Changing an antibody Fv against an AsnC family transcriptional regulator

The surface this Fv covered on the target, an AsnC family transcriptional regulator from Paracoccaceae, spanned two helices and the neighbouring loops and strands. It mixed acidic side chains with arginines, tyrosines and some nonpolar patches. Nothing was measured in the lab: the structures and the effects on binding were all computed.

Target sequence: MHCVFVQFRCTPGKTYEVARAIYDREIVSELFSTSGDWDLIAKVYIPADEDVGHYLSENLFGVPDIVRTLTTMTFKAF

Starting Fv: VH: EVKLQESGPGLVAPSQSLSITCTVSGFSLSYYAVNWVRQPPGKGLEWLGMILPFGDAIYNSALKSRLSISKDNSKSQVFLKMNSLQTDDTARYYCARKHYGGDGTLTVYWGQGTSVTVSS VL: DIELTQSPASLAVSLGQRATISCRASKSLDDLFASSLFWYQQKPGQPPKLLIYLDSKRASGVPDRFWGSGSGTDFTLNIHPVEEEDAATYYCQHRLKNIKTFGAGTKLEIK

Modelled complex:
């Protein structure tokens, strides 16, 4: 399993609706609201042999009010 | 075509353990969570727990000391185990999975359920 | 833990009229980050069928005569006009993060 962090920028005023929709997709254990340029961050575990972009696309397809995402790959946990 | 099918022992004695298998087809357990729900005869629905795509299980807090949910992705099987059965664990046991269609709308696929009776 | 109280436990409604089914949460769901309310229909001998998700969105294939509304602690499922095939038991379900809770159910009968 690979651990990635996905940050979400949401349509203004829609952050909690986006958070509800992401939880309803049942792919996250935790989701956080954040300050700054991004509105939400999720920790997502992906099977090691999967294309990260495809996996996230498949599971997040059709969630409204996501303006953009940033996916950060991780290599090692300390 | 998405399918889920539960199989279990039918009749189990009190104090023993229950094992139910949900066999799935038409989707990958690496991509989709599976939920377990039970319904005693003539009564309402009770959520038991779920297994997330990455293998973590989440449980109904009232039952979590007796429940274990696991899976084998390569066999397309999800397993429910419940220990220390009592007669009030008699129910129909379902597995279910959410599906978001091309238009972004939600459907839930259910198995037909398997009946379990806990009786001496 | 969130408790859900459905009311009434049963109701009988004439064809073409409105049925209103209530689901009350033990605390405001607006105060709970990323919570969501669902409505299910169940006919005897069948698994449940999803009607409403995200408080008020209709599930795939669900006709417009079903709609959900509400916020905070008080949520309703409305059926108008009621048709013969709507005789069923209706359950609300709450999700908080990954934890789910069903209400006790409301039985709808057609007069």
């Amino acid at each position: 399993m690979h651990c990635v962090f996905v940050q979400f920028r949401c349509t203004p005023g829609k952050t909690y609706e986006v958070a509800r929709a992401i939880y309803d997709r049942e792919i996250v254990s935790e989701l956080f609201s954040t300050s700054g340029d991004w509105d939400l961050i999720a920790k997502v575990y992906i099977p090691a042999d999967e294309d990260v972009g495809h996996y996230l696309s498949e599971n997040l397809f059709g969630v409204p009010d996501i303006v953009r995402t940033l996916t950060t790959m991780t290599f090692k946990a300390f | 075509e998405v399918k889920l099918q539960e199989s279990g022992p039918g009749l189990v004695a009190p104090s023993q353990s229950l094992s139910i298998t949900c066999t799935v087809s038409g989707f990958s357990l690496s991509y989709y969570a599976v939920n377990w729900v039970r319904q005693p005869p003539g009564k309402g629905l009770e959520w038991l727990g779920m297994i997330l795509p990455f293998g973590d299980a989440i449980y109904n807090s009232a039952l979590k000391s007796r429940l274990s949910i696991s899976k084998d992705n390569s066999k397309s099987q999800v397993f429910l185990k419940m220990n220390s059965l009592q007669t009030d664990d008699t129910a129909r046991y379902y597995c279910a999975r959410k599906h978001y269609g091309g238009d972004g709308t939600l459907t839930v696929y259910w198995g037909q359920g398997t009946s379990v009776t806990v009786s001496s | 833990d969130i408790e859900l109280t459905q009311s009434p436990a049963s109701l009988a409604v004439s064809l073409g009229q409105r049925a209103t089914i209530s689901c009350r949460a033990s605390k405001s769901l607006d105060d709970l980050f990323a919570s969501s309310l669902f409505w299910y229909q169940q006919k005897p001998g069948q698994p449940p069928k999803l009607l409403i998700y995200l408080d008020s969105k209709r599930a795939s294939g669900v006709p417009d005569r079903f709609w959900g509304s509400g916020s905070g602690t008080d949520f309703t499922l409305n059926i108008h006009p009621v048709e013969e095939e709507d005789a069923a038991t209706y359950y609300c379900q709450h999700r908080l993060k990954n934890i789910k809770t069903f209400g006790a159910g409301t039985k709808l009968e057609i007069k």

Numbering runs sequentially along each chain, with no antibody scheme. Binder residues carry VH or VL, and residues without a prefix are the target's. Each candidate was built on the current lead, initially the starting Fv, and compared with it.

1. The candidate with Y to L at VH position 31, Y to Q at VH position 100 and D to S at VL position 55 was predicted to bind far less tightly. The original residues had hydrogen-bonded to E50, hydrogen-bonded to the D24 backbone and salt-bridged R20, respectively. The candidate could not be placed reliably, so its own contacts were unknown.

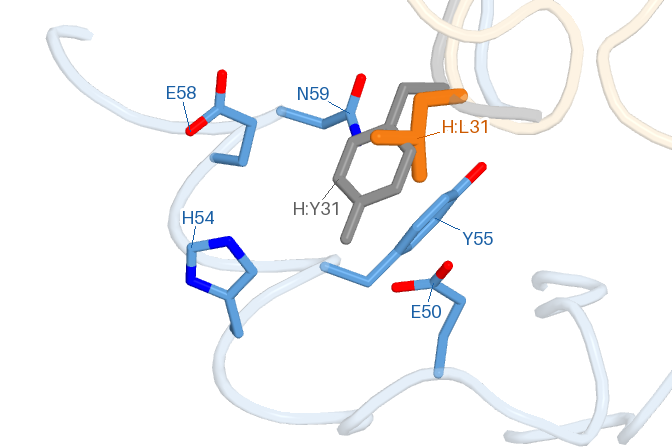
Y to L at VH position 31, overlaid on the earlier pose near E50, H54, Y55 and E58, with the old side chain gray, the new one orange and target residues blue. Dashes in these pictures mark polar contacts in a single prediction; a bond that most other predictions lack is treated as absent in the text.

2. After Y to V at VH position 32, F to T at VL position 33 and S to Y at VL position 36, computed affinity was much lower. VH V32 had no hydroxyl to keep the hydrogen bond to E58, and VL T33 left A19 and only grazed Y23. VL Y36 still bonded to D24 and added packing, apparently too little to compensate.

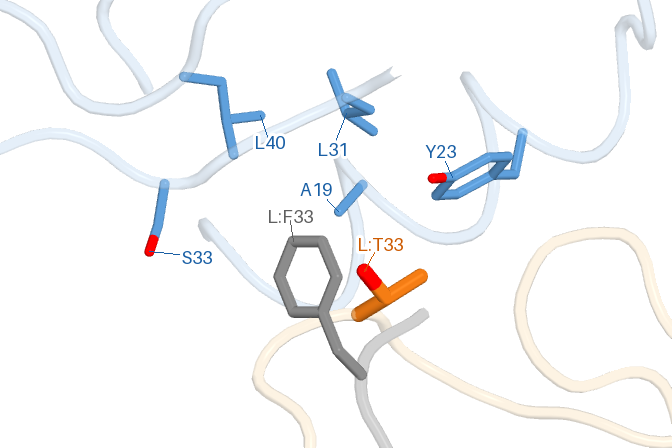
F to T at VL position 33, near A19 and Y23.

3. For Y to V at VH position 31, L to P at VH position 52 and K to L at VL position 97, predicted affinity declined. VH V31 kept Y55 but lost E50, H54 and E58, while VH P52 came away from E26. VL L97 lay against Y23 as the lysine had.

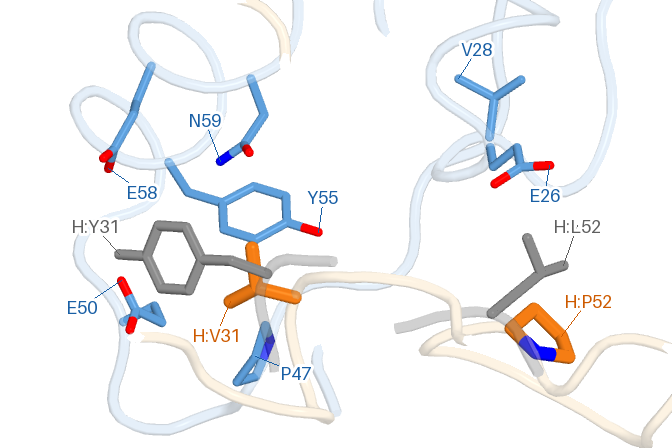
Y to V at VH position 31 and L to P at VH position 52, near E26, E50 and Y55.

4. The bottom line on Y to W at VH position 32, K to F at VL position 97 and N to G at VL position 98 was much poorer predicted binding. VH W32 merely brushed E58, losing the hydrogen bond. VL F97 stayed on Y23, but VL G98, lacking a side chain, gave up both Y23 and the bond to the V28 backbone.

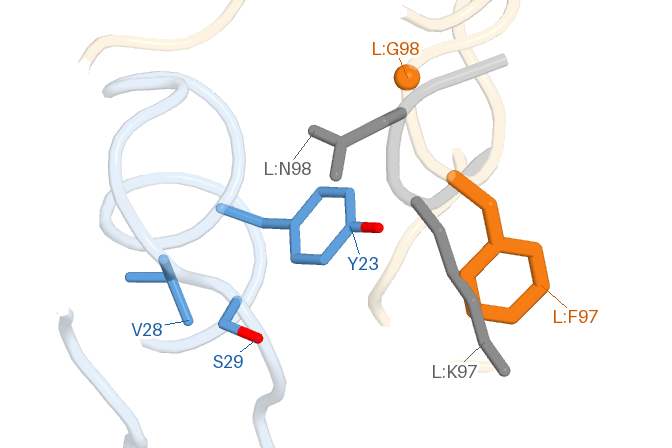
N to G at VL position 98 and K to F at VL position 97, near Y23 and V28.

5. Next came F to L at VL position 38 and K to D at VL position 100, and the prediction was sharply reduced binding. Their respective contacts, packing on D24 and a salt bridge to E26, both vanished. An aspartate was probably a poor match for this acidic stretch, though it was not tried alone.

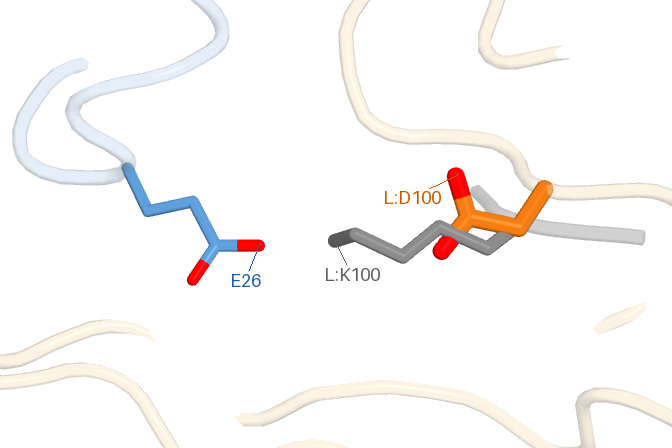
K to D at VL position 100, with E26.

6. With Y to S at VH position 31, A to P at VH position 33 and K to L at VL position 97, the Fv was expected to bind much more weakly. VH S31 still bonded to E50 but lacked the ring's broad packing, while the other two kept their partners. As in candidate 3, the bridge from VH K98 to D24 disappeared.

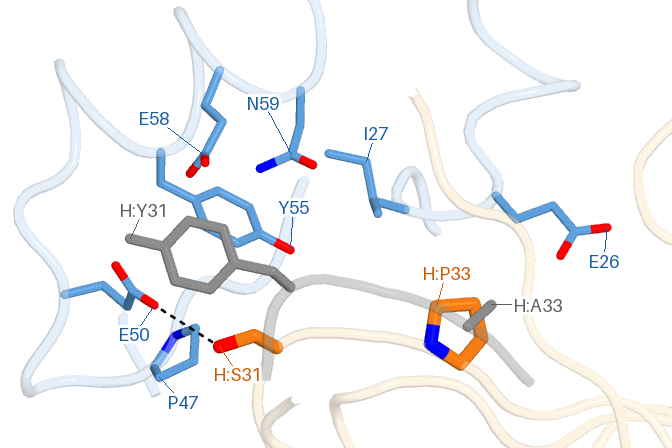
Y to S at VH position 31 and A to P at VH position 33, near E26, E50 and Y55.

7. After Y to R at VH position 31 and L to R at VH position 52, modelled affinity was higher. In CDR-H1, VH R31 salt-bridged E50 and E58, which neutral tyrosine could not do. In CDR-H2, VH R52 traded packing on E26 for a bond to the V28 backbone, which VL N98 released. Better charge pairing plausibly helped, even though VH K98 again lost its D24 bridge. This became the current lead.

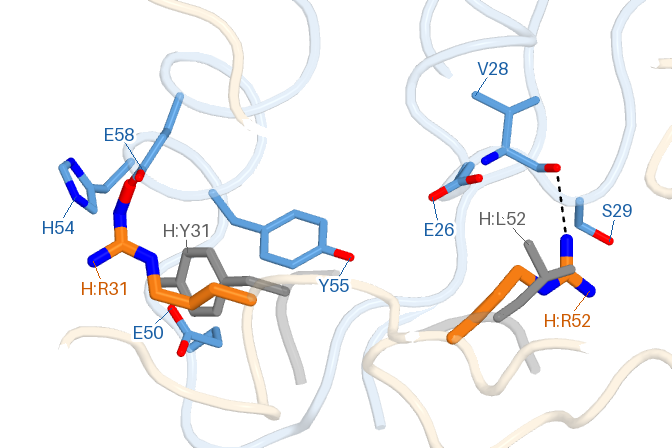
Y to R at VH position 31 and L to R at VH position 52, near V28, E50 and E58.

8. For F to W at VH position 54 and F to L at VL position 33, computed affinity held about steady. The larger VH ring kept M1 and Y45, left P47 and reached I27, V28 and S29, and VL L33 settled against Y16. VH S30 lost its hold on E50, perhaps offsetting those gains. Neither change was kept.

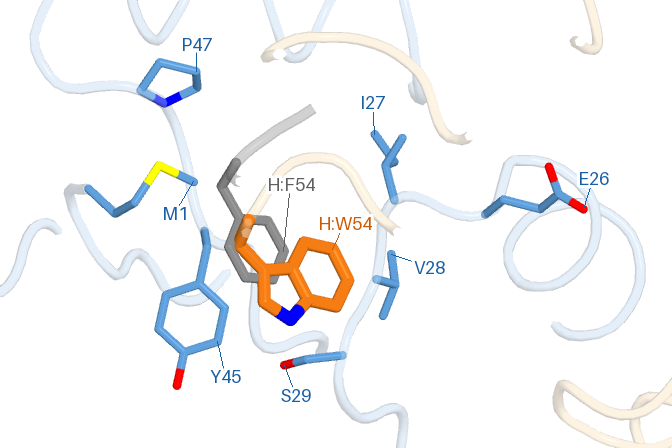
F to W at VH position 54, near M1, I27, S29 and Y45.

9. The upshot of F to W at VH position 54, F to L at VL position 33 and S to G at VL position 35 was essentially unchanged predicted binding. VH W54 packed much as in candidate 8, while VL L33 made no lasting contact. VL G35 kept the bond to R20, which used the binder's backbone and needed no side chain. The current lead stayed.

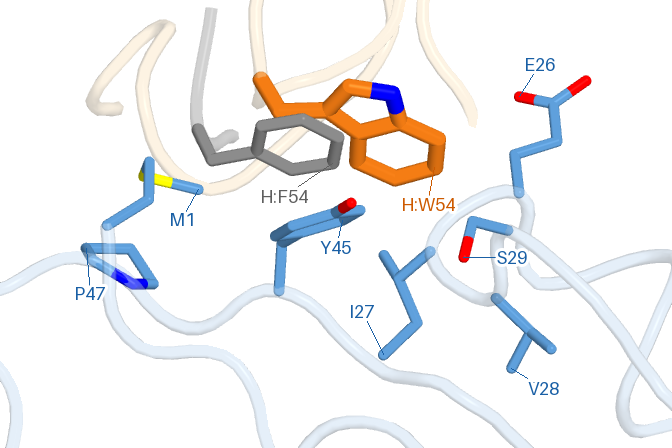
F to W at VH position 54, with M1, I27, Y45 and P47.

10. Then came Y to K at VH position 32, G to D at VH position 104 and N to F at VL position 98, and the prediction was enhanced binding. VH K32 replaced a hydrogen bond to E58 with a salt bridge and also bonded to N59. In CDR-H3, VH D104 paired with R25, which glycine had only skimmed, and rested on P64. In CDR-L3, VL F98 covered Y23, E26 and V28, where asparagine had been nearly idle. Any of the three could have contributed, and all were carried forward.

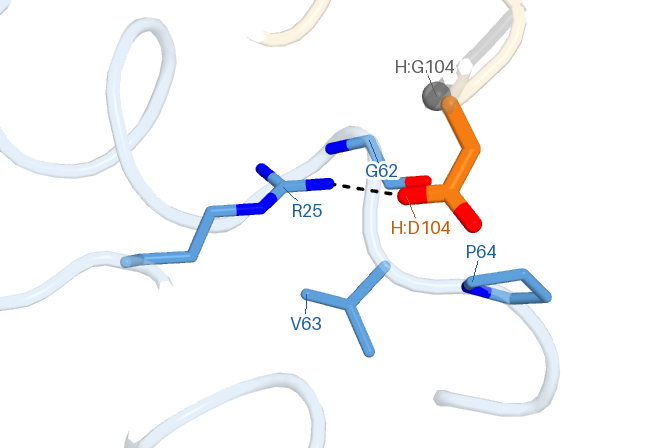
G to D at VH position 104, near R25 and P64.

11. The candidate with S to F at VH position 30, R to Q at VH position 52 and D to E at VL position 55 was expected to bind less tightly. VH Q52 and VL E55 preserved the links to V28 and R20. VH F30 could not hydrogen-bond to E50 as serine had, and VH K32 lost its E58 bridge, making CDR-H1 the likelier cause.

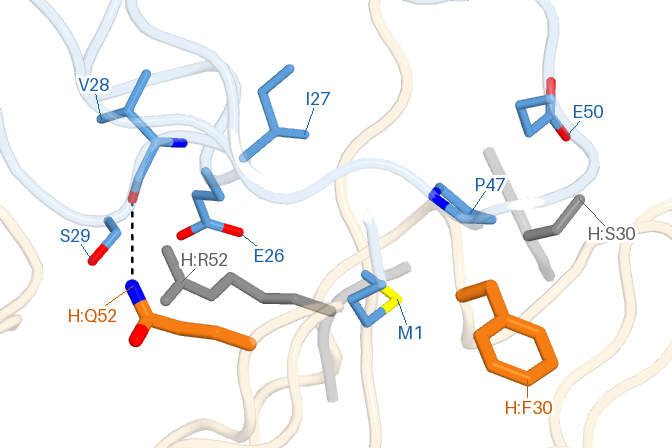
S to F at VH position 30 and R to Q at VH position 52, near V28, P47 and E50.

12. After S to I at VH position 30, F to L at VH position 54 and A to S at VL position 34, predicted affinity was lower. All three kept their packing partners, but VH I30 lost the hydrogen bond to E50. That again suggested a role for the hydroxyl, although the smaller VH L54 may also have cost something.

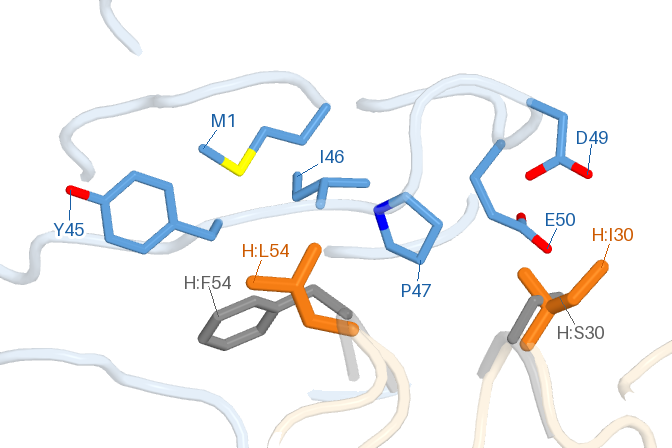
F to L at VH position 54 and S to I at VH position 30, near M1, Y45, P47 and E50.

13. For K to R at VH position 32 and F to Y at VL position 38, modelled affinity fell. VH R32 retained the bonds to E58 and N59, while VL Y38 hydrogen-bonded to D24 instead of packing against it. VH K98 and VH Y100 also exchanged packing on D24 for bonds to its backbone. The contacts did not clearly explain the drop.

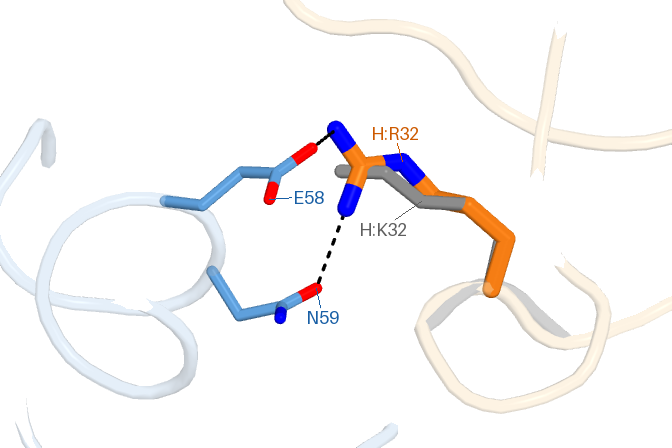
K to R at VH position 32, with E58 and N59.

14. The net result of S to T at VH position 30, F to W at VH position 54 and G to S at VH position 102 was improved predicted binding. VH T30 kept the bond to E50, VH W54 exchanged P47 for I27 and S29, and VH S102, like the glycine, made no stable contact. Unlike in candidates 8 and 9, the tryptophan's wider packing coexisted with that E50 bond, which might explain the gain. All three joined the current lead.

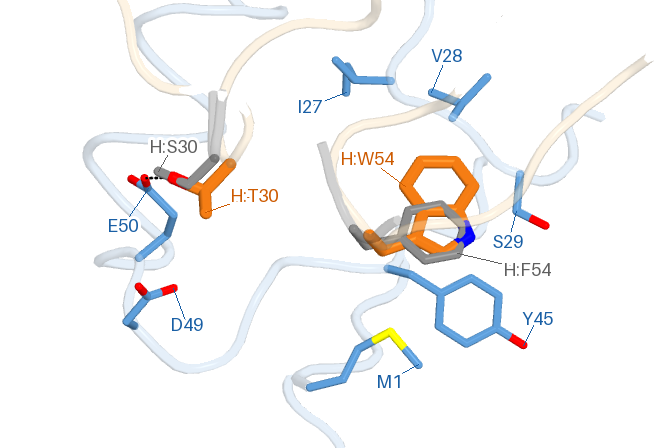
F to W at VH position 54 and S to T at VH position 30, near M1, I27, Y45 and E50.

15. On R to S at VH position 31, A to G at VH position 33 and W to F at VH position 54, the predicted call was greatly reduced binding. Each side chain shrank, removing in turn the E50 salt bridge, the packing on E26 and the reach to I27 and S29. Their shares of the loss could not be separated.

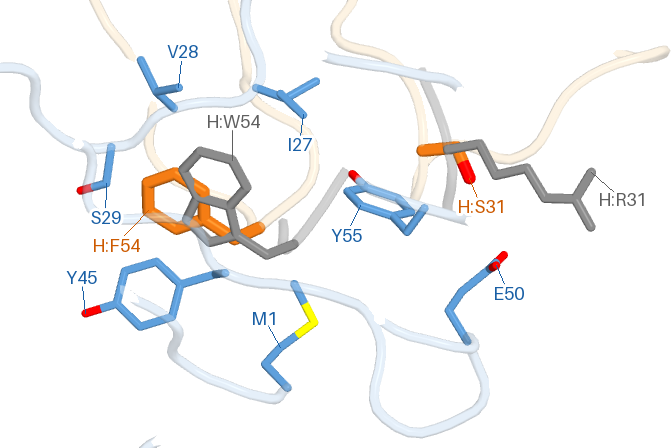
W to F at VH position 54 and R to S at VH position 31, near I27, S29 and E50.

16. With R to H at VH position 31, L to Q at VL position 54 and D to Y at VL position 55, the Fv was predicted to bind more weakly. The E50 salt bridge became a hydrogen bond from VH H31, and the R20 bridge became packing by VL Y55. VH K32 also lost its E58 bridge. A new bond from VL Q54 to D24 seemingly could not make up for the lost charge pairs.

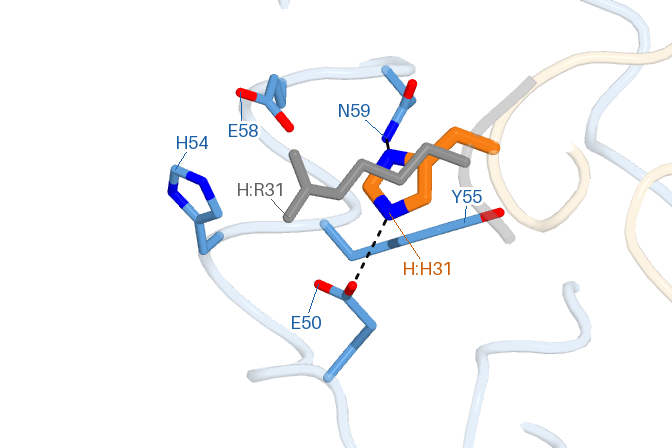
R to H at VH position 31, near E50, Y55 and N59.

The best design overall was candidate 14, which accumulated the changes from candidates 7, 10 and 14 and was predicted to bind far better than the starting Fv.

Final Fv: VH: EVKLQESGPGLVAPSQSLSITCTVSGFSLTRKAVNWVRQPPGKGLEWLGMIRPWGDAIYNSALKSRLSISKDNSKSQVFLKMNSLQTDDTARYYCARKHYGSDDTLTVYWGQGTSVTVSS VL: DIELTQSPASLAVSLGQRATISCRASKSLDDLFASSLFWYQQKPGQPPKLLIYLDSKRASGVPDRFWGSGSGTDFTLNIHPVEEEDAATYYCQHRLKFIKTFGAGTKLEIK

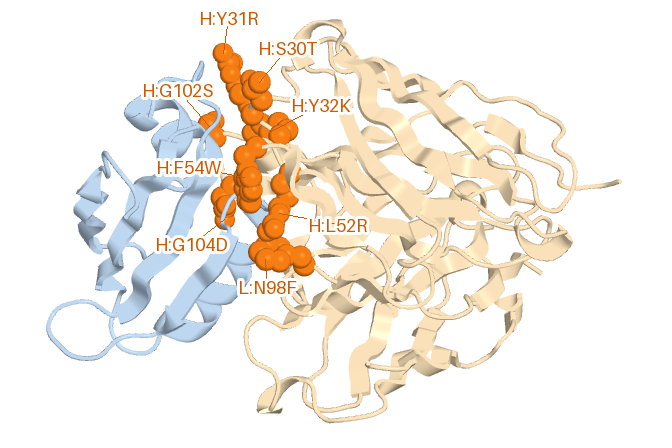
The whole final complex, with the target pale blue, the binder pale orange and the side chains that differ from the start as orange spheres.

For this target, the predictions favored matching its charges. That meant basic side chains facing the acids: VH R31 at E50, VH K32 at E58, and VH K98, VL R95 and VL K100 around D24 and E26. It also meant acids facing the arginines, with VH D104 at R25 and VL D55 at R20. Around those pairs they favored aromatic packing, with VH W54 on M1, I27 and Y45, VL F98 on Y23 and V28, and VL F38 and VH Y100 on D24. A small hydroxyl residue at VH position 30 served E50, and VH R52 supplied a hydrogen bond to the V28 backbone.

Because the changes came in groups, these preferences are inferences. The predictions argued against small side chains at VH position 31, nonpolar ones at VH positions 30 and 32, and reversing the charge at VL position 100. Even conservative swaps were not reliably safe, since VH R32 together with VL Y38 lowered the computed affinity.